# Fitting a nanobody to the strands of an iron-only hydrogenase system regulator

A binding site made mostly of β-strands poses a problem of both shape and polarity. On the iron-only hydrogenase system regulator from Bacillota, leucine and isoleucine side chains lie among glycines and charged residues, and a binder has to accommodate them all.

Target sequence, possibly one domain of the protein: MAETVIMGIKIGHREEDALKVQKLLTEHGCIIKTRLGLHAAPEVANACSSIGLVLLEFFEDKADEIKKLEDELGKIESVSVSKMSL

Starting nanobody: EVQLVESGGRLVRTGGSLRLSCAASGFTSRIAAMGWFRQAPGKEREVVAAILLSTGATWHADFVKGRFTISRDNAKNTVYLQMNSLKPEDTAVYYCAAAVRSDGGYNGAEQYWGQGTQVTVSS

Structure prediction before any mutation:
Amino acid sequence: MAETVIMGIKIGHREEDALKVQKLLTEHGCIIKTRLGLHAAPEVANACSSIGLVLLEFFEDKADEIKKLEDELGKIESVSVSKMSL
Amino acid sequence: EVQLVESGGRLVRTGGSLRLSCAASGFTSRIAAMGWFRQAPGKEREVVAAILLSTGATWHADFVKGRFTISRDNAKNTVYLQMNSLKPEDTAVYYCAAAVRSDGGYNGAEQYWGQGTQVTVSS
């Protein structure tokens, strides 16, 4: 029985790591059904800020590519990844 | 418009427990995710926990895993943060946030904040 996979990606305060995450998500864009961010928004509009948390919902039957994405995200120093199946 | 109102922050002792609430009102059917952030003095806000409202899936930061639990009451568009085994380093203003799906669906394009509720953990 196919289950919906959800991934949470916490990104630290390193701008370089946020850019690496963005690049990986773009490269895997075809398997991502929903991409939502919860930003640690600064009070000053033009200040640099971390992205905070990205929540992904994947299309069904993409387990192999999801695992590849998870492994690639895990190589990024300030990034924490968790996922669940529903 | 979406409005978020936090409540429940107060002074508690180390090892204590506290439950924060965030009630959403306005165009709540468009809310896709809700979460809790915290900001300690002199630090940037950091994400604590989040919930995807379409599925109920939750995410918790490693530094709170096993101690804090995000949950929701679908009847009232309210999310909660149950905080157990509190430590002095948990002292912060806790903010509720909601991500609203807009037409075009871009990440973080419409995000709303509450005003914050102060949690203070004494030794």
């Amino acid at each position: 029985m196919a289950e919906t996979v959800i991934m949470g990606i916490k990104i630290g305060h390193r701008e370089e790591d946020a850019l690496k995450v963005q690049k990986l998500l773009t490269e895997h864009g075809c398997i991502i059904k929903t991409r939502l961010g919860l930003h640690a928004a600064p009070e000053v509009a033009n200040a640099c800020s971390s992205i905070g948390l990205v929540l992904l919902e994947f299309f069904e039957d993409k387990a192999d590519e999801i695992k590849k994405l998870e492994d690639e995200l895990g190589k990024i120093e300030s990034v924490s990844v968790s996922k669940m199946s529903l | 418009e979406v409005q978020l109102v936090e409540s429940g922050g107060r002074l508690v002792r180390t090892g204590g427990s506290l439950r924060l609430s965030c009630a959403a009102s306005g165009f709540t059917s468009r809310i896709a995710a809700m979460g809790w952030f915290r900001q300690a003095p002199g630090k940037e806000r950091e994400v604590v926990a989040a919930i995807l409202l379409s599925t109920g899936a939750t995410w918790h930061a490693d530094f709170v895993k096993g101690r804090f639990t995000i949950s929701r009451d679908n009847a009232k568009n309210t999310v909660y943060l149950q905080m157990n085994s509190l430590k002095p380093e948990d002292t912060a203003v806790y903010y509720c946030a909601a991500a609203v799906r807009s037409d075009g669906g871009y990440n973080g394009a419409e995000q709303y904040w509450g005003q914050g509720t102060q949690v203070t953990v004494s030794s």

Every structure and effect on binding described here is computed, not measured. Numbering is sequential along each chain and follows no antibody scheme.

In the starting model, the nanobody's CDR2 lies across target Ile6, Gly8, Lys10, Leu53 and Leu86, while CDR1 meets Leu36 and CDR3 meets Leu38 and His39. Binder framework residues Phe37, Glu44, Val47 and Trp113 also touch the target. Each design is made from, and compared with, the best so far, called the incumbent.

## Threonine 58 to serine and tryptophan 59 to tyrosine

In CDR2, binder Thr58 grazes target Met84, while binder Trp59 rests on target Gly8, Lys10 and Leu53 and hydrogen-bonds to Ser82. The pair is predicted to destabilize the complex and is dropped. No reliable binding arrangement emerges, though tyrosine may cover these strands less fully than the larger indole.

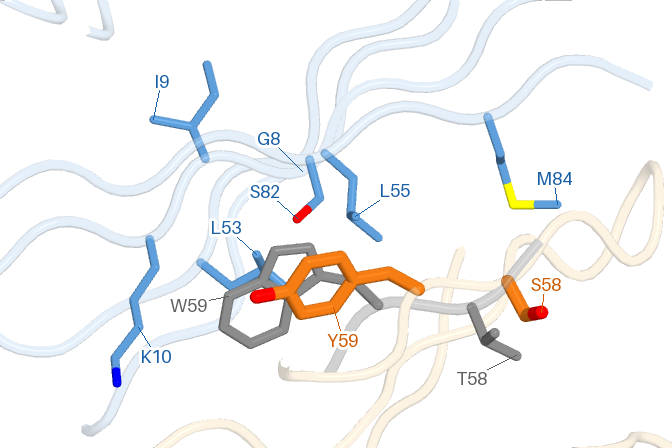
Tryptophan 59 to tyrosine and threonine 58 to serine, with old side chains gray, new ones orange, and target residues including Lys10, Ser82 and Met84 blue. Only one of the repeated predictions is pictured each time, with dashes for its possible hydrogen bonds; the text counts only contacts that most of the models share.

## Threonine 55 to aspartate and tryptophan 59 to aspartate

Binder Thr55, also in CDR2, contacts target Leu86, and binder Trp59 covers target Gly8 and Leu53. Predicted affinity decreases, so the starting design stays. The variant cannot be placed with confidence; burying carboxylates against nonpolar residues is a plausible cost.

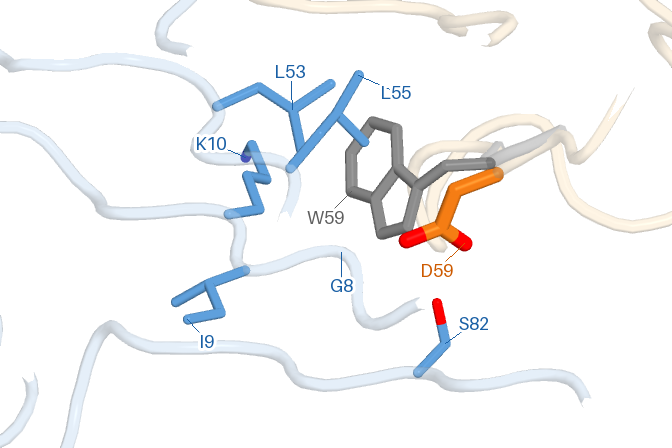
Tryptophan 59 to aspartate, overlaid on the earlier design's pose, with target Gly8, Lys10, Leu53 and Ser82.

## Alanine 32 to isoleucine and alanine 33 to phenylalanine

In CDR1, binder Ala32 sits against target Leu36, and binder Ala33 brushes target Leu36 and Leu55. Enlarging both is expected to hurt, and neither change is kept. The new contacts are uncertain, but the loop may lie too close to the strands for this much bulk.

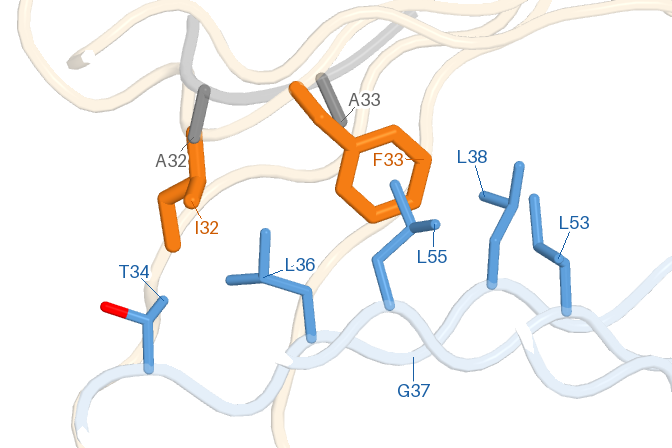
Alanine 32 to isoleucine and alanine 33 to phenylalanine, with target Leu36, Leu38 and Leu55.

## Alanine 99 to asparagine and arginine 101 to leucine

These CDR3 residues make only glancing contact, Ala99 with target Gly37 and Leu38, and Arg101 with target Thr34 and Leu36. The design is set aside because predicted affinity decreases. Its docking is unresolved, so an unpartnered amide near the target's leucines is only one possible cause.

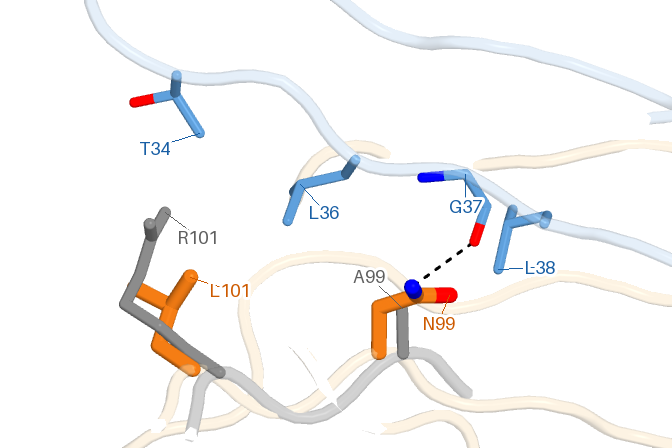
Alanine 99 to asparagine and arginine 101 to leucine, with target Thr34, Leu36, Gly37 and Leu38.

## Threonine 55 to arginine and arginine 101 to threonine

Binder Thr55 leans on target Leu86, while binder Arg101 skims target Thr34 and Leu36. Predicted affinity is essentially unchanged, and the incumbent stands.

Binder Arg55 keeps the Leu86 contact, hydrogen-bonds to target Thr4 and forms a salt bridge with Glu57, but also approaches the positive target Lys33. Binder Thr101 makes no lasting contact. Charge repulsion, or the loss of Arg101, may cancel the gains.

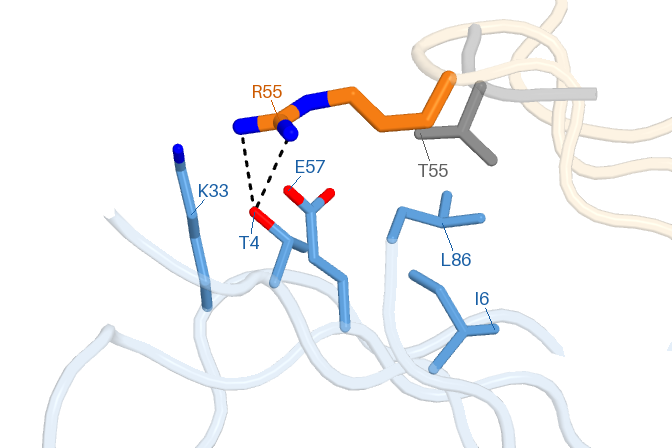
Threonine 55 to arginine, with target Thr4, Lys33, Glu57 and Leu86.

## Alanine 57 to valine and tryptophan 59 to leucine

In CDR2, binder Ala57 touches target Ile6, and binder Trp59 spans target Gly8, Lys10, Leu53 and Ser82. These replacements are predicted to destabilize the complex and are discarded. There is no dependable structure to inspect, but leucine lacks the indole's flat face and hydrogen-bond donor, and valine may crowd its site.

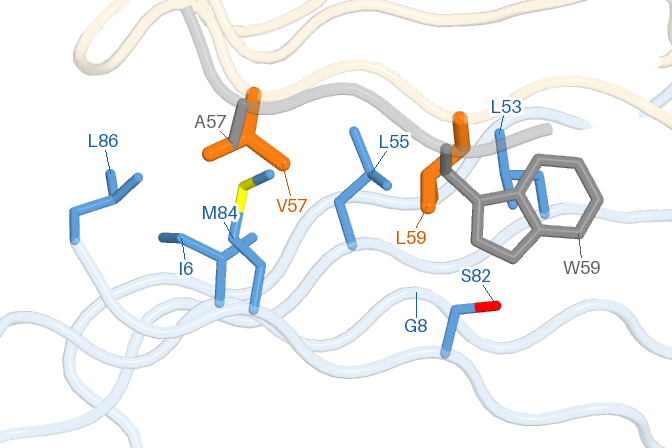
Tryptophan 59 to leucine and alanine 57 to valine, with target Ile6, Gly8, Leu53 and Ser82.

## Leucine 52 to isoleucine and threonine 55 to leucine

Binder Leu52, in CDR2, meets target Ile6, and binder Thr55 meets target Leu86. Predicted affinity increases, and this design becomes the incumbent.

Binder Ile52 now reaches target Leu36 and Leu55 as well as Ile6. The binder's own Leu55 lies against target Ile6, Glu57 and Leu86. Fuller burial of the aliphatic patch probably explains the gain, although neither replacement can be credited alone.

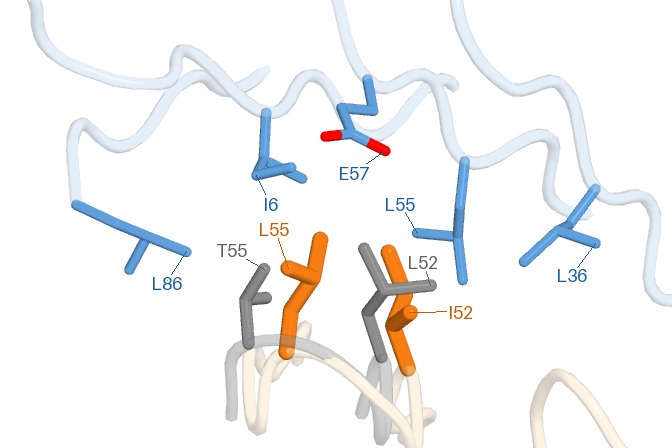
Leucine 52 to isoleucine and threonine 55 to leucine, with target Ile6, Leu36, Leu55, Glu57 and Leu86.

## Alanine 57 to tryptophan and tryptophan 59 to phenylalanine

In the new incumbent, binder Ala57 contacts target Ile6 and Leu86, and binder Trp59 contacts target Lys10 and Leu53. The combination is expected to hurt greatly and is rejected. Modelling settles on no clear orientation. A large ring at 57 may displace CDR2 while the smaller ring at 59 covers less surface.

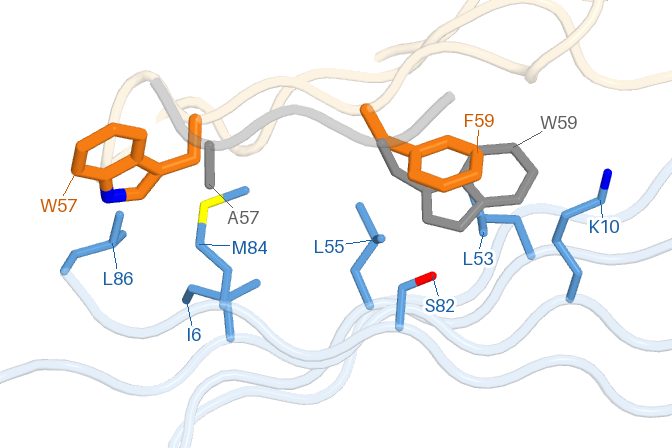
Tryptophan 59 to phenylalanine and alanine 57 to tryptophan, with target Ile6, Lys10, Leu53 and Leu86.

## Leucine 55 to lysine and tryptophan 59 to arginine

Binder Leu55 covers target Ile6, Glu57 and Leu86, and binder Trp59 lies along target Lys10 and Leu53. Predicted affinity decreases sharply, leaving the incumbent in place. The bound geometry is uncertain, but both replacements bring charge to nonpolar contacts, and arginine could repel target Lys10.

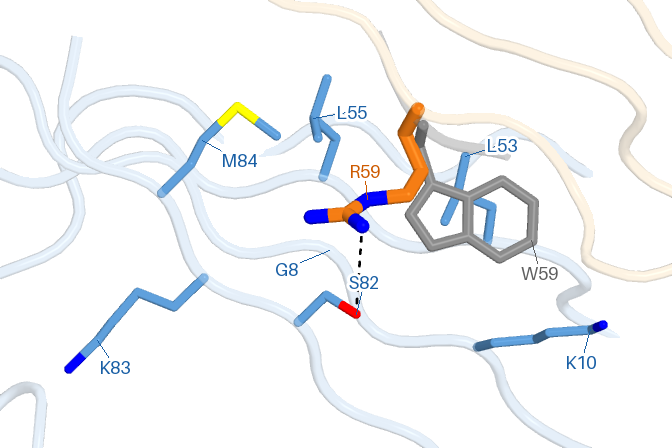
Tryptophan 59 to arginine, with target Gly8, Lys10, Leu53 and Ser82.

## Alanine 99 to leucine

Binder Ala99 only just reaches target Gly37 and Leu38 from CDR3. This single replacement is predicted to stabilize the complex and is carried forward. Leu99 settles against target Leu36, which binder Ala32 and Ile52 also contact. Here the gain belongs to one side chain, which probably fills nonpolar space that a methyl group leaves open.

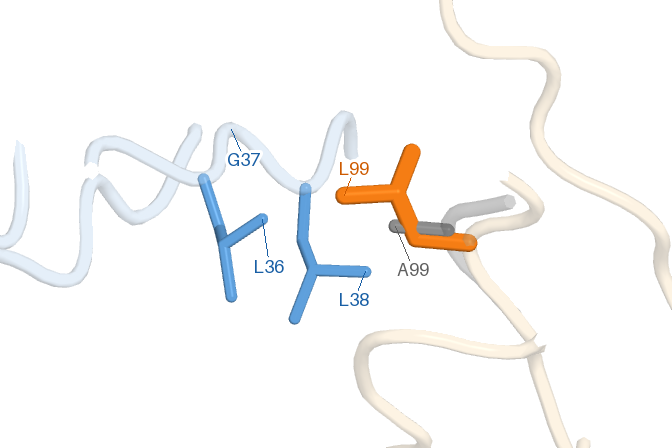
Alanine 99 to leucine, with target Leu36, Gly37 and Leu38.

## Alanine 50 to valine and isoleucine 52 to valine

In CDR2, binder Ala50 lightly touches target Leu38, Leu53 and Leu55, while binder Ile52 engages target Ile6, Leu36 and Leu55. A large decrease in predicted affinity rules the pair out. No trustworthy complex results; valine may be too bulky at 50, too short at 52, or both.

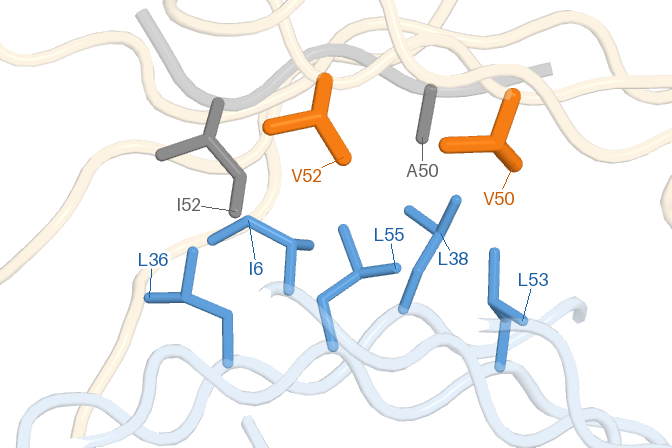
Isoleucine 52 to valine and alanine 50 to valine, with target Ile6, Leu36, Leu38, Leu53 and Leu55.

## Alanine 57 to tryptophan and leucine 99 to threonine

Binder Ala57 adjoins target Ile6 and Leu86, and binder Leu99 adjoins target Leu36. Together the replacements are predicted to destabilize the complex strongly, and the incumbent is retained.

Binder Trp57 adds contact with target Met84, and binder Thr99 trades its position's Leu36 packing for a hydrogen bond to the target Gly37 backbone. Meanwhile, binder Leu55 loses target Glu57, and binder Trp59 loses target Gly8 and Leu55. The new contacts apparently fail to repay the disturbed packing.

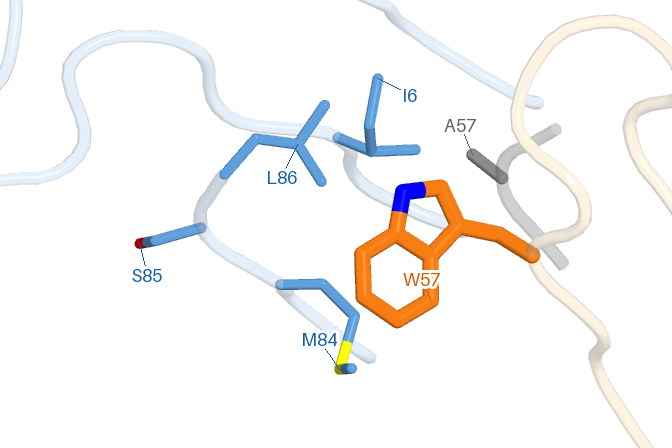
Alanine 57 to tryptophan, with target Ile6, Met84 and Leu86.

## Serine 54 to arginine and aspartate 103 to arginine

Neither binder Ser54 in CDR2 nor Asp103 in CDR3 touches the target consistently. The two arginines are expected to help, and both enter the incumbent.

Binder Arg54 forms a salt bridge with target Glu57, and binder Trp113 gains contact with target His39. The salt bridge is the most visible explanation. Binder Arg103 finds no steady partner, but its charge reversal could contribute from a distance.

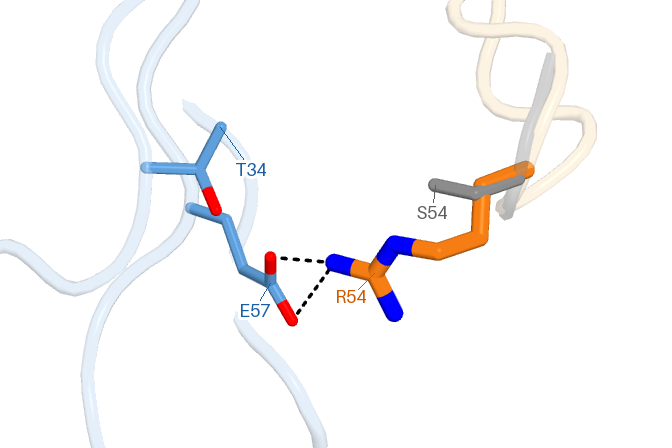
Serine 54 to arginine, with target Thr34 and Glu57.

## Leucine 99 to aspartate and glutamine 111 to histidine

Binder Leu99 rests on target Leu36. Binder Gln111, also in CDR3, lies against target Leu38 and His39 and hydrogen-bonds to the His39 backbone. Predicted affinity decreases steeply, and the design is dropped.

Both new residues hydrogen-bond to the target Gly37 backbone, with Asp99 still touching Leu36 and His111 still touching His39. Binder Leu55 gains contact with target Ile6. However, the bond to the His39 backbone disappears, as does one between binder Trp113 and the target Ala41 backbone. These losses, and a carboxylate beside a leucine, probably outweigh the additions.

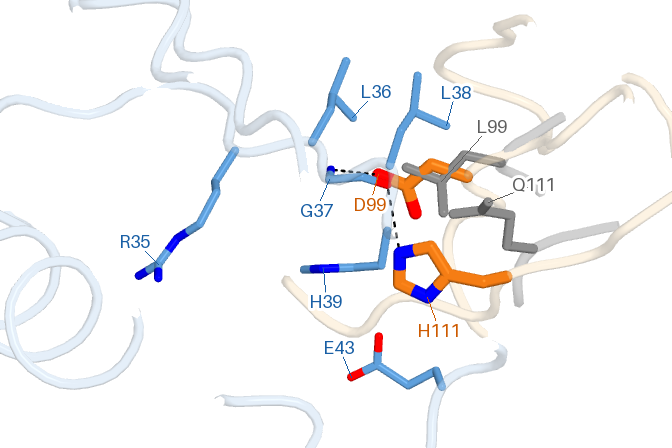
Glutamine 111 to histidine and leucine 99 to aspartate, with target Leu36, Gly37, Leu38 and His39.

## Isoleucine 52 to phenylalanine and glutamine 111 to tyrosine

Binder Ile52 sits among target Ile6, Leu36 and Leu55, and binder Gln111 bonds to the target His39 backbone. Introducing both rings is expected to hurt severely, so neither is adopted. The nanobody's placement becomes doubtful, perhaps because rigid aromatics fit poorly where narrower side chains lay.

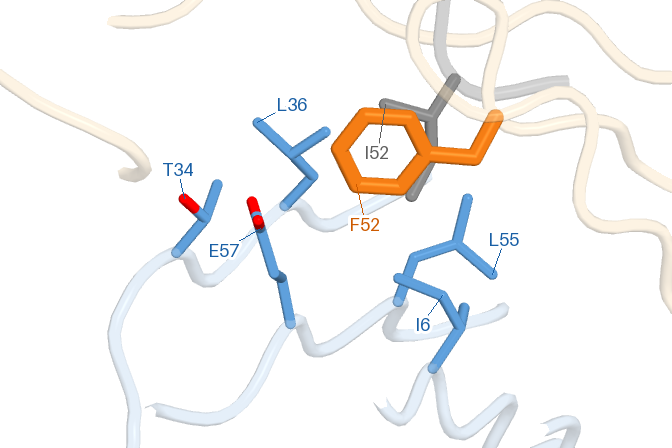
Isoleucine 52 to phenylalanine, with target Ile6, Leu36 and Leu55.

## Threonine 58 to tryptophan and glutamine 111 to asparagine

Binder Thr58 has marginal contact with target Met84, whereas binder Gln111 engages target Leu38 and His39. The pair is predicted to destabilize the complex greatly and is not kept. Without a reliable model the cause stays open: the shorter amide may miss the His39 backbone, or the indole may disturb CDR2.

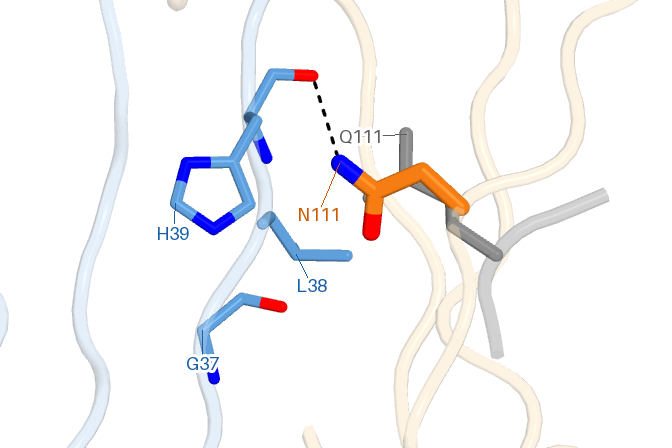
Glutamine 111 to asparagine, with target Gly37, Leu38 and His39.

## Arginine 54 to isoleucine and alanine 57 to isoleucine

Binder Arg54 pairs with target Glu57, and binder Ala57 abuts target Ile6 and Leu86. Predicted affinity falls far below that of the incumbent, which remains. The new contacts are undetermined, but isoleucine cannot form the salt bridge at 54 and may overfill the space at 57.

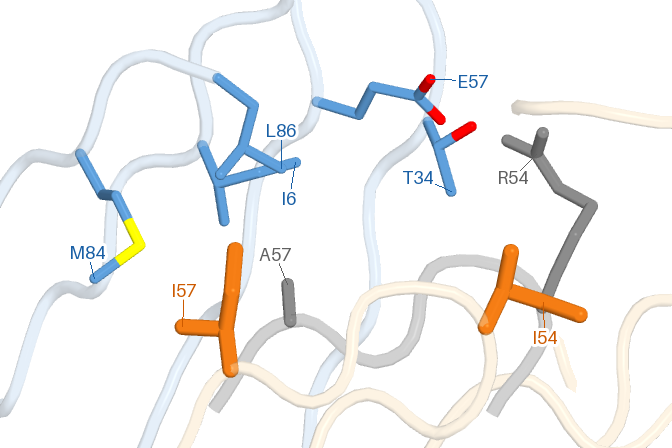
Alanine 57 to isoleucine and arginine 54 to isoleucine, with target Ile6, Glu57 and Leu86.

## Alanine 57 to serine and leucine 99 to glycine

Binder Ala57 presents its methyl group to target Ile6 and Leu86, while binder Leu99 covers target Leu36. These replacements are expected to hurt badly and are rejected. No well-defined complex is obtained. Glycine presumably forfeits the Leu36 packing and loosens CDR3, while serine puts a hydroxyl in nonpolar surroundings.

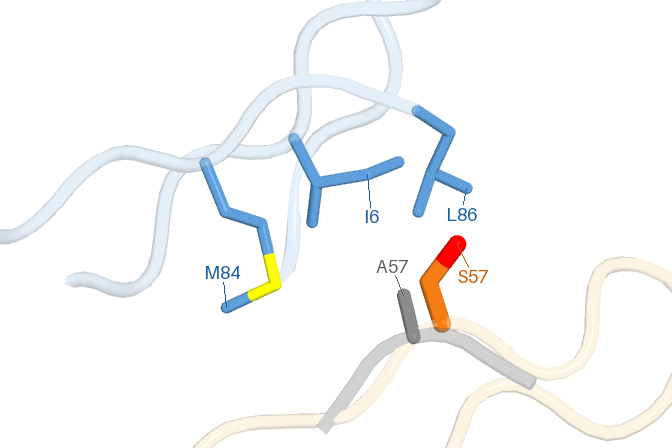
Alanine 57 to serine, with target Ile6, Met84 and Leu86.

## The retained replacements

The best design overall has this sequence: EVQLVESGGRLVRTGGSLRLSCAASGFTSRIAAMGWFRQAPGKEREVVAAIILRLGATWHADFVKGRFTISRDNAKNTVYLQMNSLKPEDTAVYYCAALVRSRGGYNGAEQYWGQGTQVTVSS

It carries leucine 52 to isoleucine, serine 54 to arginine, threonine 55 to leucine, alanine 99 to leucine and aspartate 103 to arginine. Its predicted affinity is much greater than that of the starting nanobody, although confidence in the modelled interface is only moderate.

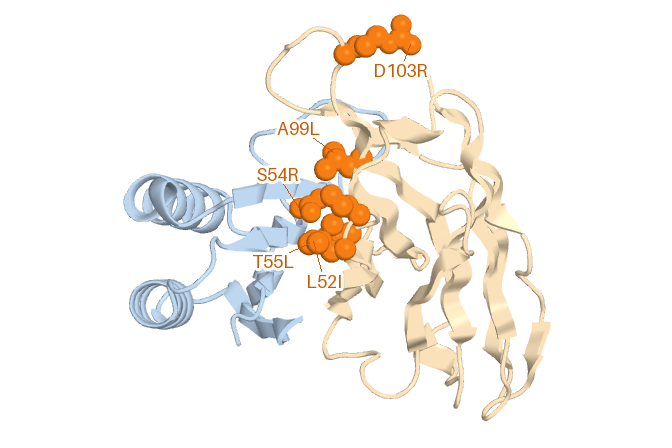
The whole final complex, with the target pale blue, the binder pale orange, and side chains that differ from the start as orange spheres.

## What this target asks of a binder

The predictions favor medium-sized aliphatic side chains over target Ile6, Leu36, Leu55 and Leu86, supplied by binder Ile52, Leu55 and Leu99. Of these, only Leu99 is tested alone. Beside this patch, they favor an arginine at binder position 54 that reaches target Glu57, though its benefit is not separated from that of Arg103.

They also favor keeping binder Trp59 over target Gly8, Lys10 and Leu53, binder Gln111 on the target His39 backbone, and a small alanine at binder position 57. Every design altering one of these has lower predicted affinity, although each carries a second replacement. The unvaried framework completes the modelled interface: binder Phe37 and Trp113 cover target Leu38 through Pro42, Val47 meets target Lys10 and Leu53, and Glu44 hydrogen-bonds to target His13.

With the same caution about paired replacements, the predictions disfavor added bulk at binder positions 32, 33, 50 and 57, a smaller or aromatic residue at 52, charge at 59, and a polar residue or glycine at 99. They favor adding polar contacts only where the nonpolar packing and existing backbone hydrogen bonds survive.